Interviewer: The target is a DUF86 domain-containing protein from an unclassified Prevotella, possibly just one domain of it: MREPLKDKNRLEHIVSAIDIILDRAAGMSLEELTADRMLYGGIVYHTMIIGEAAYKLSQEFVTTHPETPWVKIADMRHHLVHGYYQVDAHIVWLVIQNNLRPLREQVSRYLSETDWEEWEKQKFTPQTNPNRK

The starting design is this minibinder: SSSARARLKRKLERLEARYVAAGQNAPLLRAVLREFVDLAEEARRARGGRDPRAVELVREAREALREHPEETDGVPMGWDIHIFILRLVRILAQ

In silico complex, binder last:
């Protein structure tokens, strides 16, 4: 069971990981990105944090924010573990070029517009059968 | 053939450049996705038409194109294109 309190933290982890990646790698060419294997390893680590945080979001949060492709973001880490260093670097580079900034904007908006006190209360409410009629 | 593969790789590189240049502009990303479908079809034919990875990639790319016809936000489309490019890169590496 994924706890409501952790949804806010998971979104904050996504923003933080994006900021770390962009601070280090924005504007890099593919060759520059791969020239330092320790830097590249750190970039991959934070890229995987984004996927893990998206994976751990509550189902309630995912279903109420369908404009973000959470399943595809979570599955990104599977593509990073399939072997050849240069193929993996290529995908990480494309993610940096096109995907991270728009994701950051979406997640930052969700953080600012969500009433987290109410969100966390709603998940602990045992009532699942609303009165009708 | 190896010359067909080299030609496809150059076309993919040009498409990747257009993808990067498109940013989150939905009409430009849609054009990239359209071009990707054509490139994936060319790759499928170059592999004899029966490579299941290429067959499936074409089918999925066409479905994605149909899912994004009037979208004003490119974020979902960009994530589709990103994964499709990866899959074609992997097909062309073999």

How does it sit?

Designer: Its fourth helix lays Trp79, His82, Ile83 and Leu86 against a surface that includes the target's Ile73, Met76, His79, Ile91 and Val95. Its first helix and the following loop run along the target's His90 to Pro102. All structures and outcomes here are model predictions, untested by experiment.

Interviewer: Would swapping Tyr19 to Arg and Trp79 to Phe be worthwhile?

Designer: No, predicted binding declines sharply, and no reliable pose emerges. Tyr19 normally hydrogen-bonds to the target's Asn98 and Asn99, while Trp79 nestles among its Pro69, Ile73 and Met76. Either loss could be responsible.

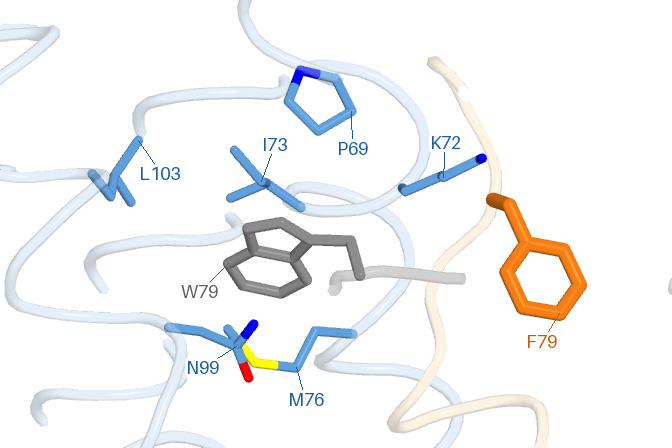
Trp79 to Phe, overlaid on the earlier pose near Pro69, Ile73 and Met76, with the old side chain gray, the new orange and target residues blue. The close-ups each come from a single predicted structure, whose polar contacts are dashed; only those that persist from model to model count as bonds in the text.

Interviewer: Are Val75 to Met, Gly78 to Gln and Leu86 to Ala harmful or helpful together?

Designer: Helpful, by prediction, making this the best design so far. Met75 reaches beyond the target's Gln106 to its Pro69, Pro102 and Leu103. Gln78 adds hydrogen bonds with the target's Asn98 and Asn99, while Ala86 keeps target Ile91 but loses His79. No single swap can take the credit.

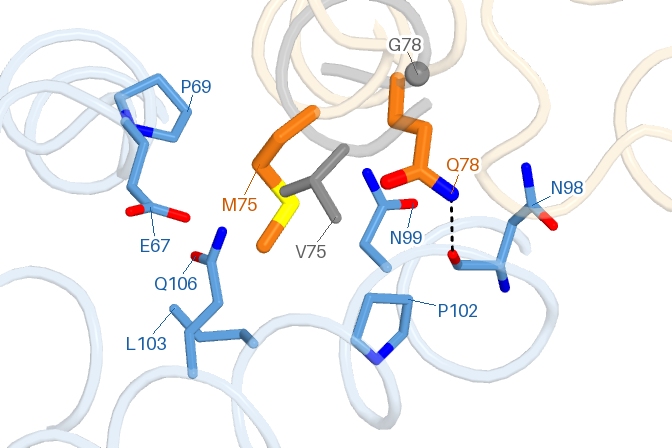
Val75 to Met and Gly78 to Gln, with target Pro69, Asn98, Asn99 and Pro102.

Interviewer: Do Val20 to Ala and Asp80 to Leu make that a better or a worse binder?

Designer: A far worse one in the model, with no dependable placement. The swaps trim the side chain touching the target's Gln97 and remove the charge paired with its Lys72. Either may matter.

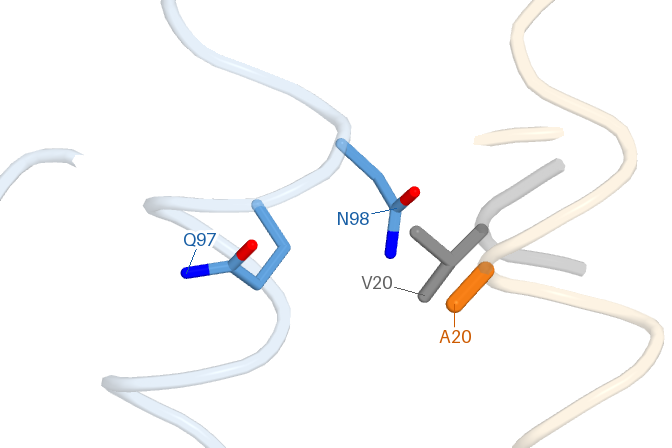
Val20 to Ala beside target Gln97 and Asn98.

Interviewer: Is Ile83 to Ala worth keeping?

Designer: Yes, predicted binding improves greatly, so it carries forward. Isoleucine touches the target's His79 and Ile91, alanine only His79. The binder's His82 and Arg90 gain hydrogen bonds to the target backbone, although Tyr19 and Ile85 lose target Leu94. Less bulk probably lets the helix seat better.

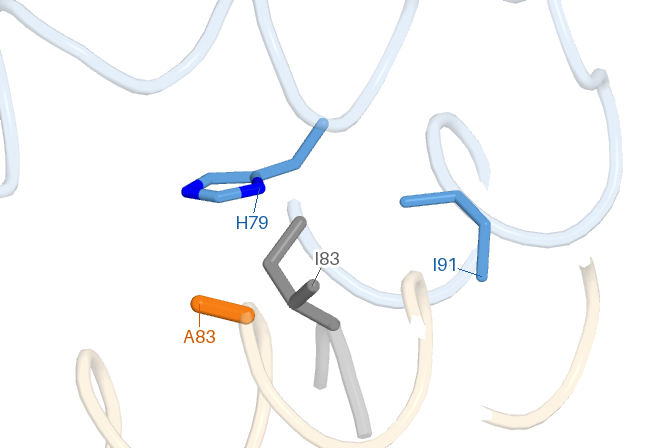
Ile83 to Ala beside target His79 and Ile91.

Interviewer: Does Tyr19 to Arg with Trp79 to Arg help or harm?

Designer: It is predicted to harm badly, leaving no convincing complex. A charged side chain seems a poor substitute for tryptophan against the target's Ile73, Met76 and Val95, but the change at binder position 19 confounds that reading.

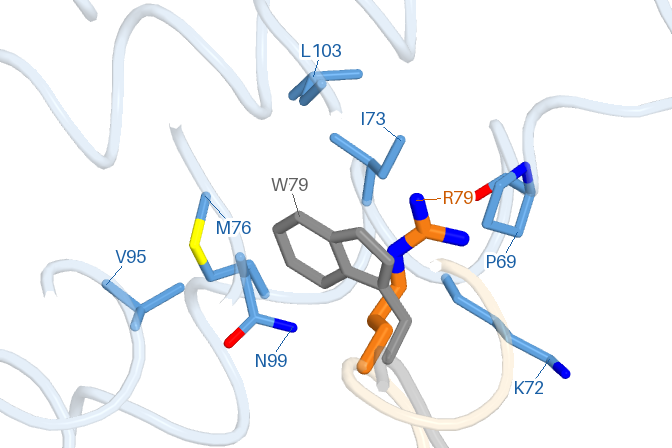
Trp79 to Arg, overlaid on the earlier pose near target Ile73, Met76 and Val95.

Interviewer: Better or worse with Val89 to Met?

Designer: Worse, as modelled. Valine only grazes the target, and methionine reaches its Val87 and His90. However, binder Trp79 loses target Val95, and binder His82 loses Leu94 and its bond to Ile91. The longer side chain may unsettle the helix in this design.

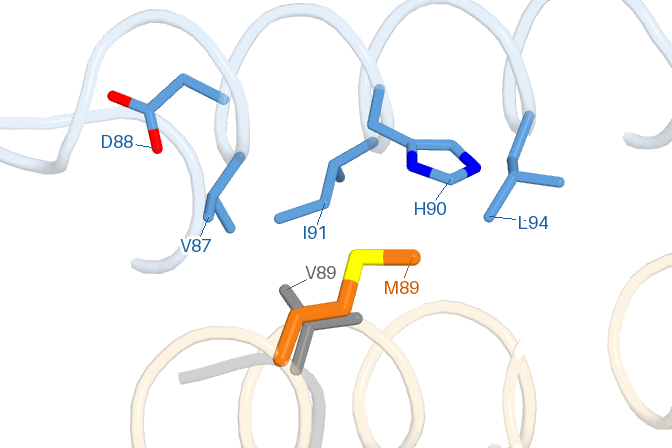
Val89 to Met near target Val87, His90 and Ile91.

Interviewer: Would you keep Val20 to Ile, Gln24 to Asn and Ala86 to Leu?

Designer: No, computed binding falls steeply and the pose becomes uncertain. These positions face the target's Gln97, Pro102 and His79 respectively. Added bulk at 20 or 86 could crowd the interface, or the shorter Asn24 could fall short.

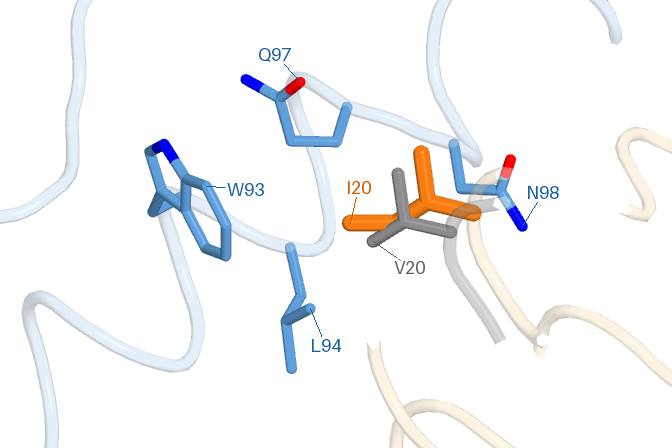
Val20 to Ile near target Trp93, Leu94 and Gln97.

Interviewer: Is Arg90 to Ala harmful or helpful?

Designer: Harmful, the prediction says. Arginine hydrogen-bonds to the backbone of the target's His79 and Val81 and leans on its His82. Alanine makes no lasting contact, suggesting this spot needs a long hydrogen-bond donor.

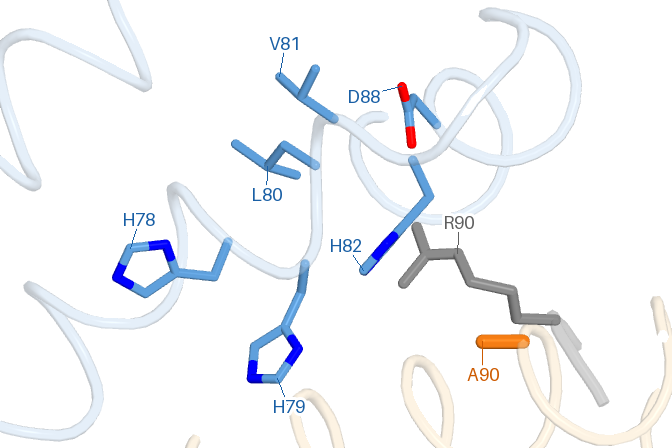
Arg90 to Ala near target His79, Val81 and His82.

Interviewer: What kind of binder results from Tyr19 to Ser, Gln78 to Thr and Arg90 to Thr?

Designer: A much worse one by prediction, without a credible pose. All are shortened, putting at risk the bonds from 19 and 78 to the target's Asn98 and Asn99, and from 90 to its backbone around His79.

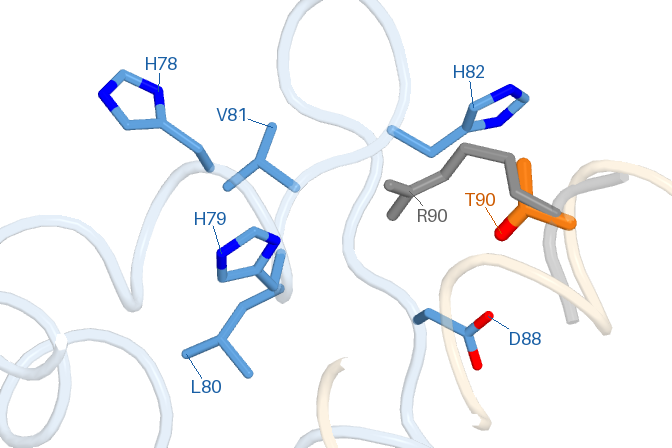
Arg90 to Thr, overlaid on the earlier pose near target His79, Val81 and His82.

Interviewer: Are Pro76 to Asp and Gln94 to Lys worth adopting?

Designer: No, expected binding drops a long way. Proline skims the target's Glu67 and Pro69, whereas aspartate forms a salt bridge with its Lys72. Binder position 94 stays clear of the target either way. Binder Gln78 loses its bond to target Asn99, but the contacts hardly explain so large a drop.

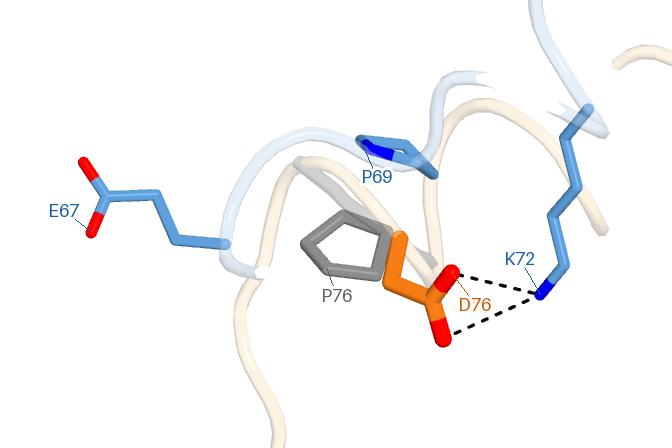
Pro76 to Asp near target Glu67, Pro69 and Lys72.

Interviewer: Do Gln24 to Arg and Met75 to Ile harm or help?

Designer: They help in the model, and both carry forward. Position 24 trades contact with the target's Pro102 for a salt bridge with its Glu105. Ile75 keeps target Pro102 and Gln106, while binder Trp79 takes over the contact with Leu103. The charge pairing plausibly contributes, though it isn't isolated.

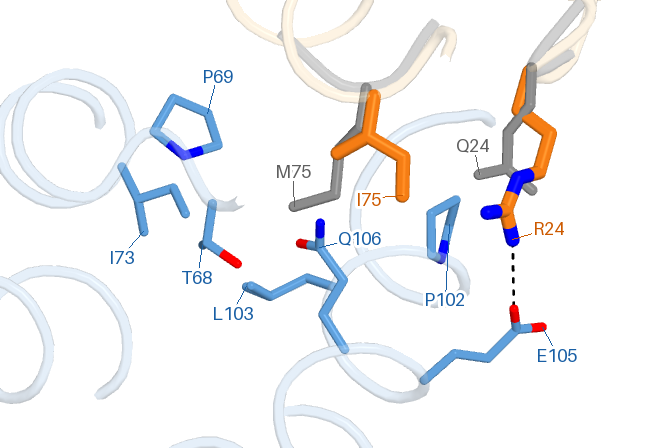
Met75 to Ile and Gln24 to Arg, with target Pro102, Glu105 and Gln106.

Interviewer: Better or worse with Pro27 to Glu and Ile75 to Phe?

Designer: Neither; predicted binding stays comparable, and the best design so far stands. Position 27 has no lasting target contact before or after. Phe75 additionally covers the target's Thr68, Pro69 and Leu103, so there seems to be room, but the pair brings no gain.

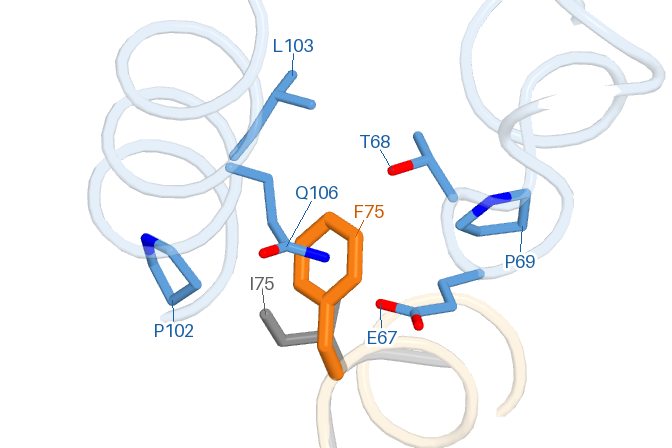
Ile75 to Phe among target Thr68, Pro69, Pro102 and Leu103.

Interviewer: Would His82 to Val with Val89 to Met be worth keeping?

Designer: Yes, computed binding improves, giving a new best design so far. Val82 gives up histidine's bond to the target's Ile91 backbone but stays against its hydrophobic Leu94 and Val95. Met89 extends from target Ile91 to Val87 and His90. Since methionine alone hurt earlier, its effect may depend on its neighbours, perhaps the smaller Val82.

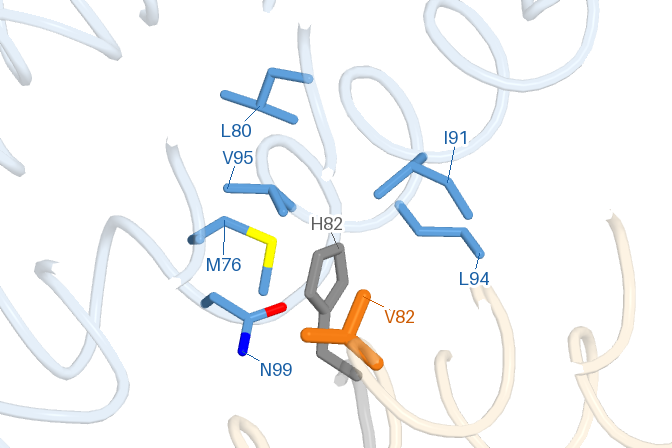
His82 to Val near target Ile91, Leu94 and Val95.

Interviewer: Are Arg24 to Lys and Met89 to Ile helpful or harmful?

Designer: Roughly neutral in the prediction, so neither is kept. Lysine preserves the salt bridge to the target's Glu105, and isoleucine retains its Val87 and His90 while losing Ile91. Similar chemistry seems to suffice.

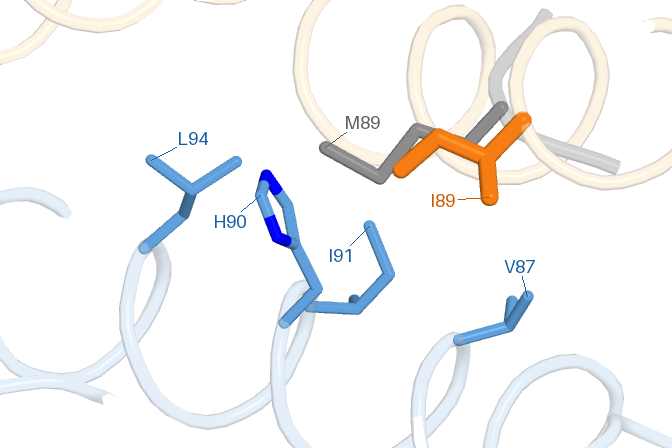
Met89 to Ile near target Val87, His90 and Ile91.

Interviewer: Does Tyr19 to Phe make a better or a worse binder?

Designer: A comparable one, as modelled, so tyrosine stays. Phenylalanine loses the hydrogen bond to the target's Asn99 but keeps both the ring contact and the backbone bond with Asn98. The hydroxyl appears dispensable.

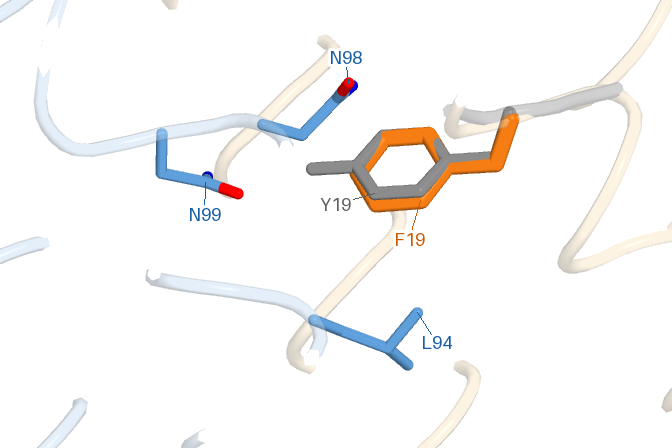
Tyr19 to Phe beside target Asn98 and Asn99.

Interviewer: Is Pro76 to Ser worth adopting?

Designer: Not especially; predicted binding hardly moves. Serine touches the target's Pro69 and hydrogen-bonds to its Lys72, where proline only brushes them. Meanwhile binder Gly23 loses its bond to target Asn98, and Met89 loses Ile91, perhaps offsetting the gain.

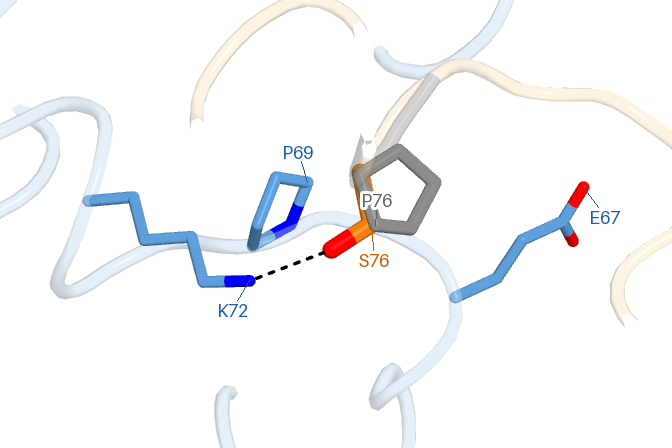
Pro76 to Ser near target Glu67, Pro69 and Lys72.

Interviewer: Which design is best overall?

Designer: The one carrying Arg24, Ile75, Gln78, Val82, Ala83, Ala86 and Met89. It has a confidently modelled interface and is predicted to bind far better than the start: SSSARARLKRKLERLEARYVAAGRNAPLLRAVLREFVDLAEEARRARGGRDPRAVELVREAREALREHPEETDGIPMQWDIVAFIARLMRILAQ

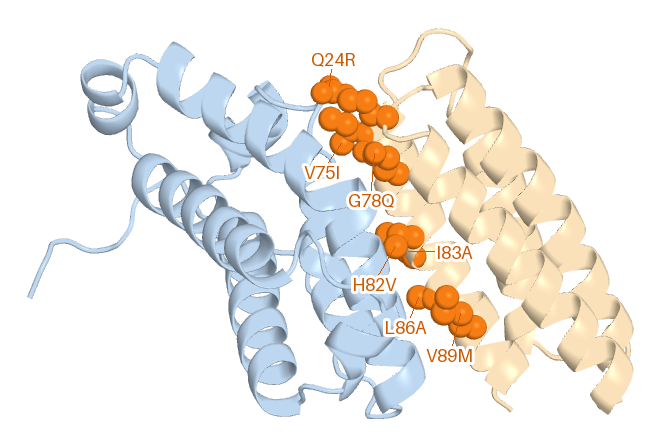
The whole final complex, with the target pale blue, the binder pale orange and side chains that differ from the start as orange spheres.

Interviewer: What does this target want from a binder?

Designer: The predictions favor a fourth helix with a small side chain at 83, facing the target's His79, and a long donor, Arg90, reaching the backbone nearby. Those preferences rest on single swaps, as does the finding that either Tyr or Phe at 19 suits target Asn98.

Evidence from combined swaps is softer. It favors Trp79 in the hydrophobic patch around target Ile73 and Met76, Gln78 by Asn98 and Asn99, Asp80 opposite Lys72, and a positive charge at 24 opposite Glu105. It also favors compact Val82 and Ala86, and hydrophobic side chains at 75 and 89, with Met89 favored only alongside Val82.

Avoid bulk at 83, shortening Arg90, and replacing the aromatic rings at 19 and 79 together. An added contact, even a salt bridge, does not guarantee better predicted binding.